# Reshaping a minibinder against ribosomal protein eS12A

The starting design was a helical minibinder of 63 residues that laid its first two helices against a mostly helical face of its target, the small ribosomal subunit protein eS12A of Schizosaccharomyces pombe.

Target sequence: MSEQGDQIEQVDVVEEVEVEAAAPETVSVEDALKEVLKRALVHDGLARGIREASKALDRRQAHLCVLCESCDQEAYVKLVEALCAESETPLIKVADPKVLGEWAGLCVLDRDGNARKVVGCSCVAVTDYGEDSAALQKLLESFSA

Starting design: QFSEAERIAIRYMRMVLRKYDDLSDENYDRFLRRINEYGEEELASEEGEQAMLAIARELLANQ

On the binder's first helix, Arg14 formed salt bridges with target Asp58 and Glu86, while Ile10 and Met13 lay against the surface around target Leu79 and Ala82. The following loop and second helix engaged target Arg51 and Tyr76.

All structures and binding outcomes here were computed, and none was measured. Each variant was built from, and compared with, the best design so far, called the incumbent. Replacements always refer to the binder.

## Isoleucine 10 to valine, tyrosine 28 to phenylalanine

Ile10 touched target Lys78 and Ala82, and Tyr28 touched target Ile50, Arg51 and Leu79. With both trimmed, predicted affinity decreased. Phe28 left target Ile50 and Arg51 for Tyr76, and binder Asp21 lost its backbone hydrogen bond, suggesting a looser hold around target Arg51.

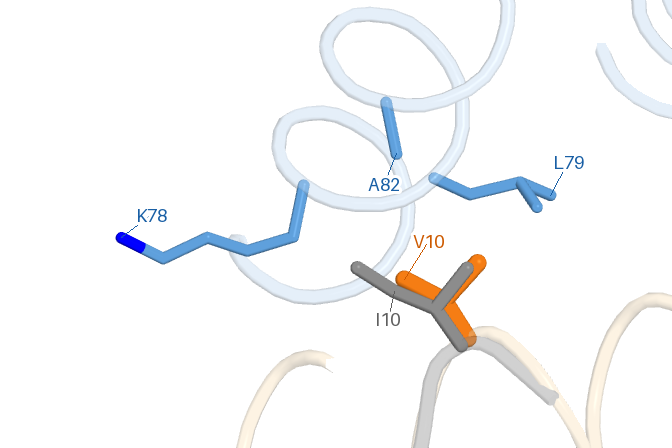
Isoleucine 10 (gray) to valine (orange), with target Lys78, Leu79 and Ala82 in blue. In every panel, a dashed line is a polar contact in that particular model; some don't hold up in repeat predictions, and the text doesn't count them.

## Arginine 14 to tyrosine, leucine 17 to histidine

Arg14 bridged target Asp58 and Glu86, while Leu17 rested against target Arg51, Ser54 and Lys55. Computed binding went down sharply. No reliable pose emerged, plausibly because the acidic pair had lost a positive partner.

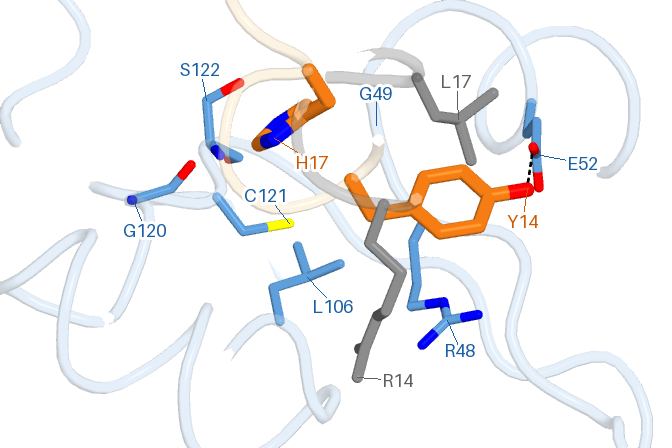
Arginine 14 to tyrosine and leucine 17 to histidine, overlaid in the new pose near target Arg48, Glu52 and Cys121.

## Aspartate 21 to proline, asparagine 36 to valine

Asp21 formed salt bridges with target Arg51 and Lys55, whereas Asn36 only grazed target Glu74 and Ala75. The modelled interface improved, and this variant became the incumbent. Pro21 gave up the bridges but kept a backbone hydrogen bond to target Arg51, and Val36 settled against target Ala75 and Leu79. Nonpolar packing, a stiffer loop or both may have helped.

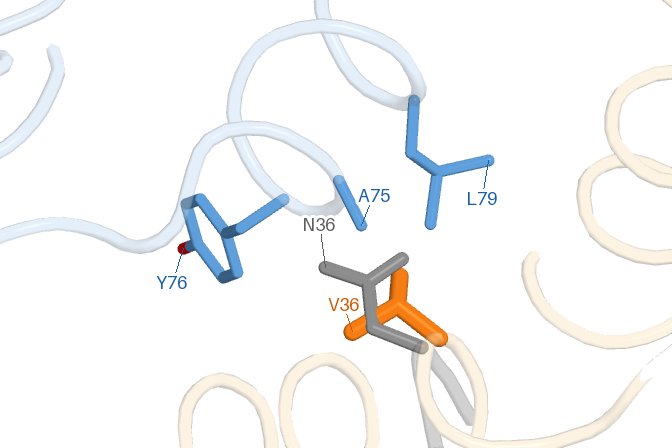
Asparagine 36 to valine, overlaid in the new pose beside target Ala75, Tyr76 and Leu79.

## Proline 21 to aspartate, tyrosine 28 to phenylalanine, leucine 32 to isoleucine, arginine 34 to isoleucine

Pro21 and Tyr28 contacted target Arg51, Leu32 touched target Ile50 and Tyr76, and Arg34 had no steady partner. This variant was a poorer predicted binder. Asp21 gained salt bridges, but the pose shifted and both Phe28 and Ile32 missed target Ile50, perhaps the costlier change.

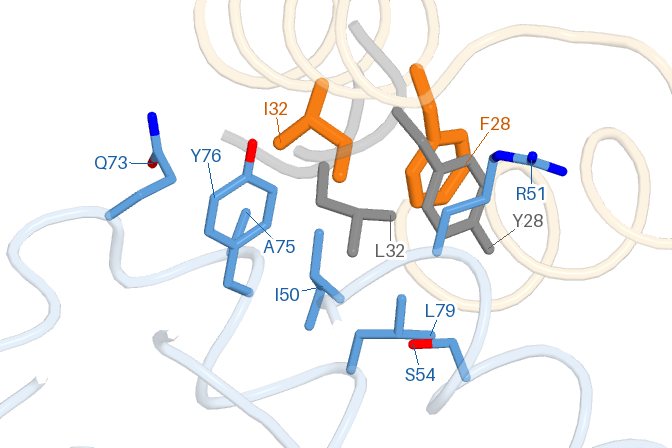
Tyrosine 28 to phenylalanine and leucine 32 to isoleucine, with target Ile50, Arg51 and Tyr76.

## Tyrosine 28 to phenylalanine, aspartate 29 to glutamate

Tyr28 lay against target Ile50, Arg51 and Ser54, and Asp29 hydrogen-bonded to target Tyr76. Predicted affinity decreased greatly. The binder could not be placed confidently, leaving no contacts to explain the cost of two conservative replacements.

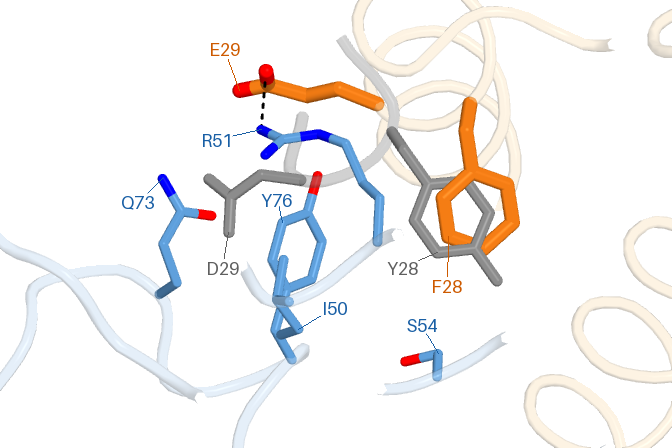
Tyrosine 28 to phenylalanine and aspartate 29 to glutamate, with target Ile50, Arg51 and Tyr76.

## Leucine 17 to phenylalanine, aspartate 29 to isoleucine, arginine 33 to lysine, valine 36 to asparagine

Leu17 touched target Ser54, Asp29 and Arg33 hydrogen-bonded to target Tyr76 and Gln73 respectively, and Val36 covered target Ala75 and Leu79. The combination was computed to be very unfavorable. Its pose was uncertain, possibly because hydrogen bonding and nonpolar packing were disturbed together.

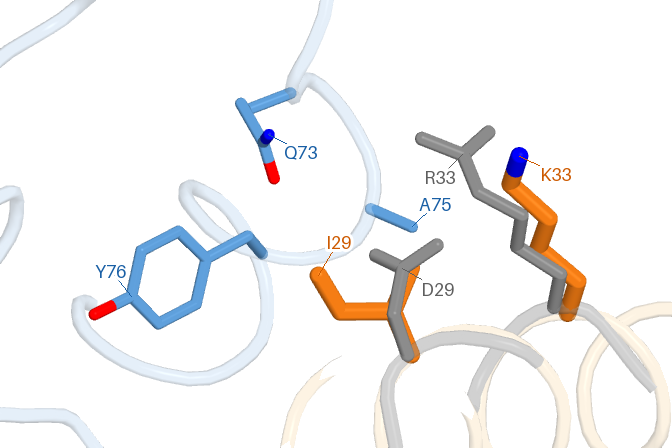
Aspartate 29 to isoleucine and arginine 33 to lysine, overlaid in the new pose near target Gln73, Ala75 and Tyr76.

## Glutamate 6 to tyrosine, arginine 14 to histidine

Glu6 leaned on target Lys78 and Ala82, and Arg14 paired with target Asp58 and Glu86. Computed binding probably went down. Tyr6 reached target Leu79, while His14 made hydrogen bonds in place of the salt bridges. A mostly neutral histidine may suit those acids less well.

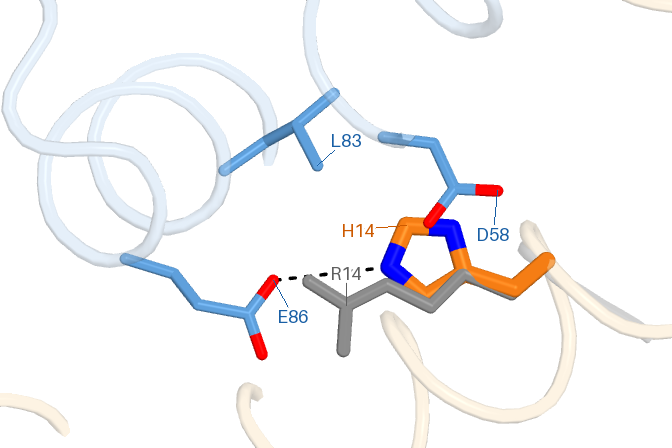
Arginine 14 to histidine, with target Asp58, Leu83 and Glu86.

## Proline 21 to glutamate, aspartate 25 to tryptophan

The backbone of Pro21 bonded to target Arg51, and Asp25 hydrogen-bonded to the backbone of target Ile50 and Arg51. The modelled interface deteriorated severely, with no dependable pose. Aspartate suits the exposed amides at the start of a target helix, a role that bulky tryptophan probably could not fill.

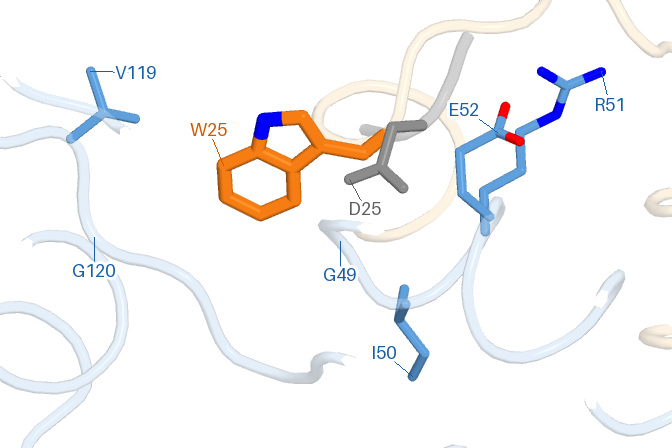
Aspartate 25 to tryptophan, with target Gly49, Ile50 and Arg51.

## Aspartate 29 to valine, valine 36 to lysine

Asp29 contacted target Ile50 and Tyr76, and Val36 sat on target Ala75 and Leu79. The result was a much poorer predicted binder without a settled pose. Losing a hydrogen bond and putting a charge on a nonpolar patch were both plausible causes.

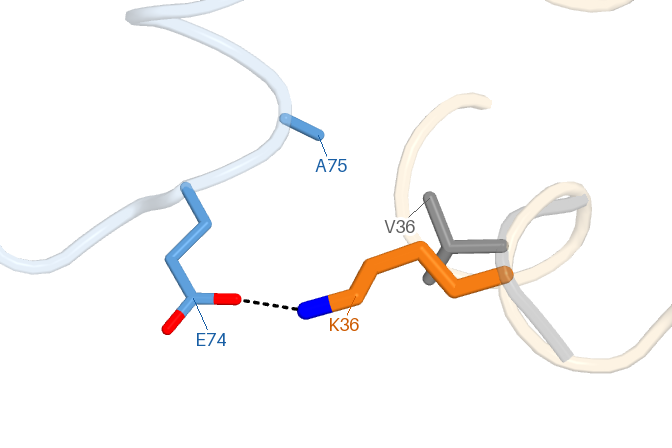
Valine 36 to lysine, overlaid in the new pose near target Glu74 and Ala75.

## Leucine 17 to phenylalanine, aspartate 29 to glutamate

Leu17 met target Ser54, and Asp29 hydrogen-bonded to target Tyr76. Predicted affinity was essentially unchanged, so the incumbent stayed. Phe17 met target Arg51 and Lys55, and Glu29 bonded instead to target Ser122, apparently an even exchange.

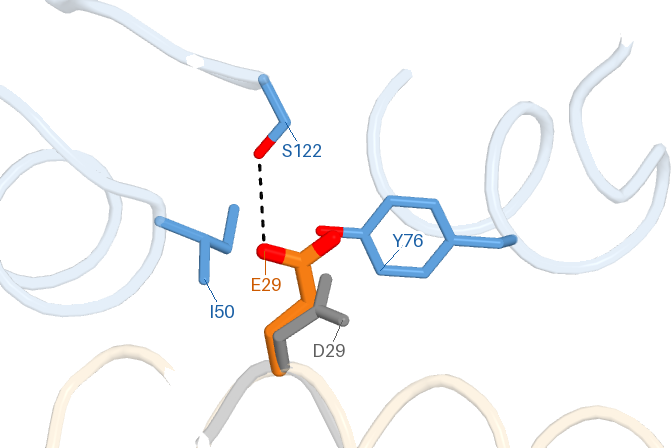
Aspartate 29 to glutamate, with target Ile50, Tyr76 and Ser122.

## Glutamate 6 to aspartate, arginine 14 to histidine, aspartate 25 to methionine, tyrosine 28 to tryptophan

Glu6 touched target Lys78, Arg14 held the target's acidic pair, and Asp25 and Tyr28 engaged target Ile50 and Arg51. Computed binding went down steeply. No trustworthy pose remained, perhaps because both helices lost polar anchors at once.

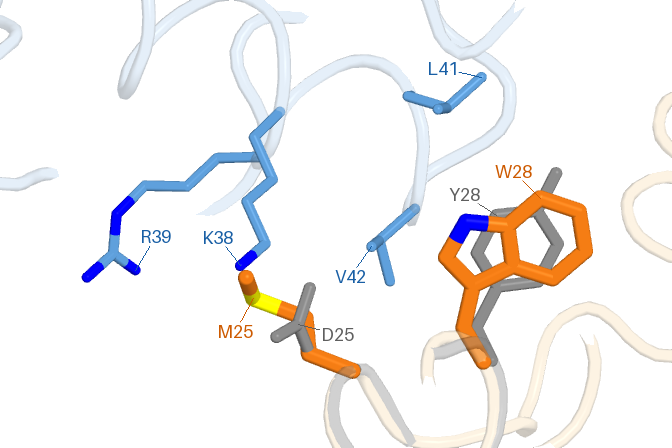
Aspartate 25 to methionine and tyrosine 28 to tryptophan, overlaid in the new pose near target Lys38, Arg39, Leu41 and Val42.

## Tyrosine 28 to phenylalanine, aspartate 29 to leucine

Tyr28 and Asp29 both touched target Ile50, and Asp29 also hydrogen-bonded to target Tyr76. This pair was computed to be strongly unfavorable, and the pose was unresolved. Leucine's side chain cannot make that bond, which may have contributed.

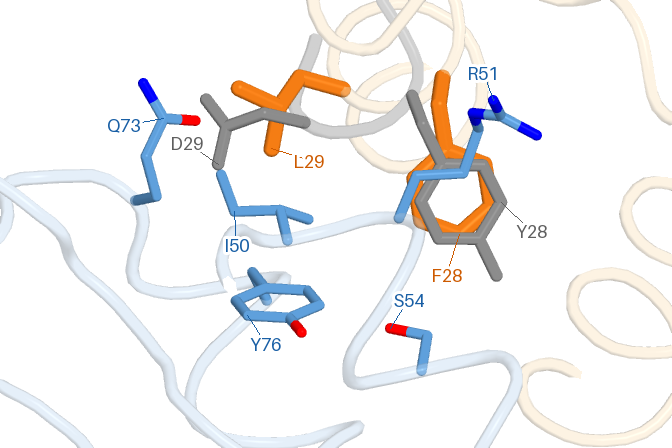
Tyrosine 28 to phenylalanine and aspartate 29 to leucine, with target Ile50, Arg51 and Tyr76.

## Aspartate 29 to glutamate, valine 36 to proline

Asp29 bonded to target Tyr76, and Val36 spanned target Ala75 and Leu79. The modelled interface deteriorated greatly. Pro36 missed target Leu79, and binder Asp25 lost its bond to target Ile50. Glu29 made the same contacts as when tolerated alongside Phe17, so proline, which disrupts helices, was the likelier cause.

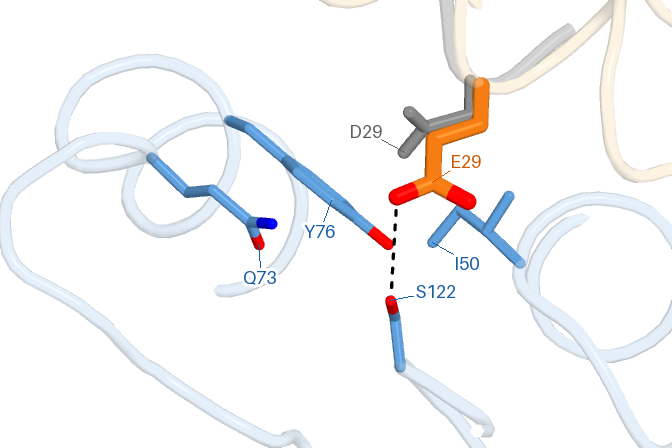
Aspartate 29 to glutamate, with target Ile50, Gln73, Tyr76 and Ser122.

## Isoleucine 10 to valine, serine 24 to threonine, tyrosine 28 to phenylalanine, aspartate 29 to glutamate

Ile10 touched target Ala82 and Leu83, Ser24 skimmed target Arg51, Tyr28 met target Ile50, Arg51 and Ser54, and Asp29 bonded to target Tyr76. Predicted affinity increased, and all four replacements were carried forward. Those contacts persisted, while binder Arg14 and Leu17 added packing against target Leu83 and Lys55 respectively. Phe28 with Glu29 had fared very poorly before, so Val10, Thr24 or both apparently changed their effect, though the contacts did not show how.

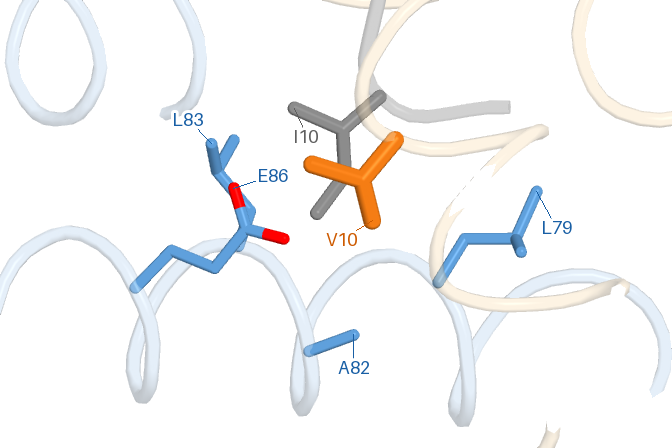
Isoleucine 10 to valine, with target Leu79, Ala82, Leu83 and Glu86.

## Glycine 39 to serine, glutamate 41 to alanine

Neither Gly39, in a loop, nor Glu41, on the third helix, steadily touched the target. Computed binding went up slightly, giving a new incumbent. The new residues also lacked steady contacts, leaving the gain unexplained.

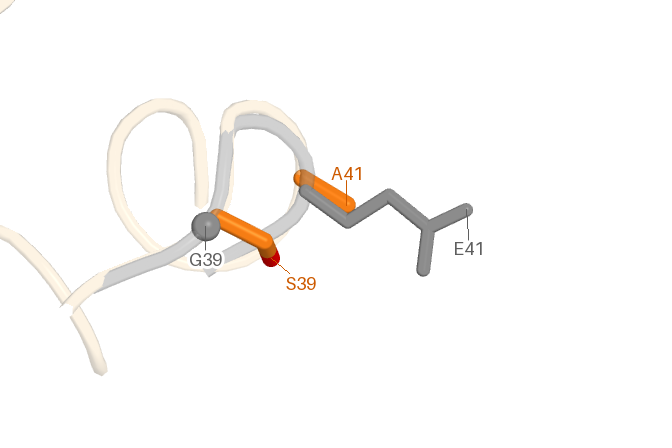
Glycine 39 to serine and glutamate 41 to alanine, with no target residue near enough to draw.

## Aspartate 25 to glutamate, leucine 32 to tyrosine

Asp25 held the backbone of target Ile50 and Arg51, and Leu32 rested on target Ile50 and Tyr76. Predicted affinity decreased. The pose shifted, with Glu25 bonding instead to target Gln73 and Tyr32 moving to target Glu74, Ala75 and Lys78. The larger side chains may not have fitted the original sites.

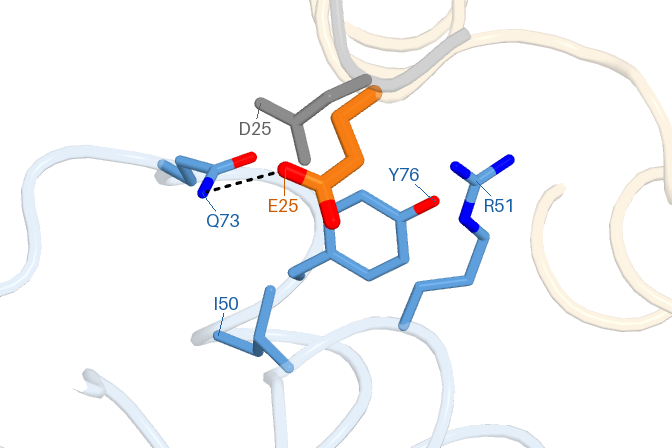
Aspartate 25 to glutamate, overlaid in the new pose near target Ile50, Arg51, Gln73 and Tyr76.

## Alanine 9 to glycine, glutamate 42 to methionine

Ala9, on the first helix, touched target Leu79, while Glu42, on the third, had no lasting target contact. This variant was a better predicted binder and became the incumbent. Gly9 only brushed target Leu79, which binder Ile35 now reached, and Met42 stayed outside the interface. Binder Arg14 also no longer lay near target Arg60, possibly easing repulsion. Neither replacement could be credited alone.

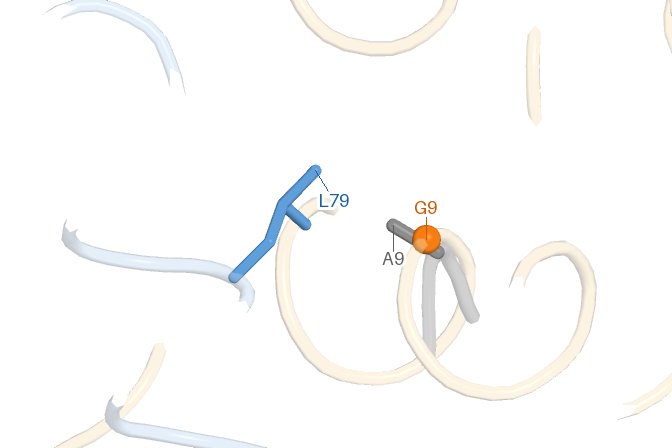
Alanine 9 to glycine, with target Leu79.

## What this target wants from a binder

The last incumbent was the best overall, a far better predicted binder than the start. It carried Gly9, Val10, Pro21, Thr24, Phe28, Glu29, Val36, Ser39, Ala41 and Met42.

Final design: QFSEAERIGVRYMRMVLRKYPDLTDENFERFLRRIVEYSEAMLASEEGEQAMLAIARELLANQ

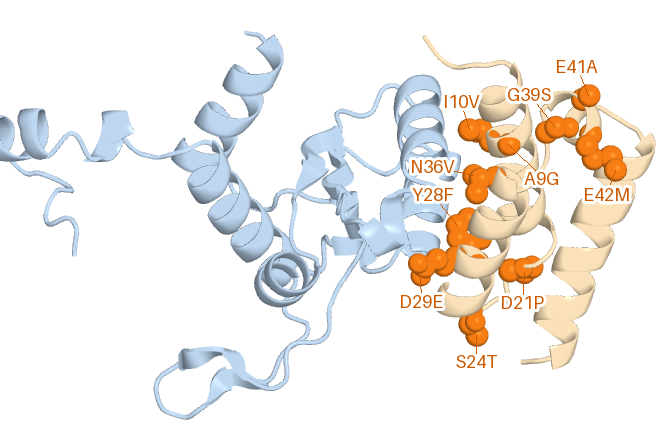
The final complex, with the target pale blue, the binder pale orange and side chains that differ from the start as orange spheres.

The predictions favored two polar anchors on the binder: arginine at 14, supported by Arg18, for the acidic patch of target Asp58 and Glu86, and a short aspartate at 25 for the backbone of target Ile50 and Arg51. The loop between them held target Arg51 through backbone hydrogen bonds and did not need a charge at 21.

They also favored nonpolar side chains at binder positions 10, 13, 32, 35 and 36, covering the target from Ala75 to Leu83. Position 28 suited tyrosine or phenylalanine against target Ile50 and Arg51, and position 29 an acid able to hydrogen-bond to target Tyr76, although the preferred pairing depended on other replacements.

The predictions argued against replacing either anchor, making position 29 hydrophobic, or putting lysine, asparagine or proline at 36. Because every variant combined replacements, these preferences remain inferences.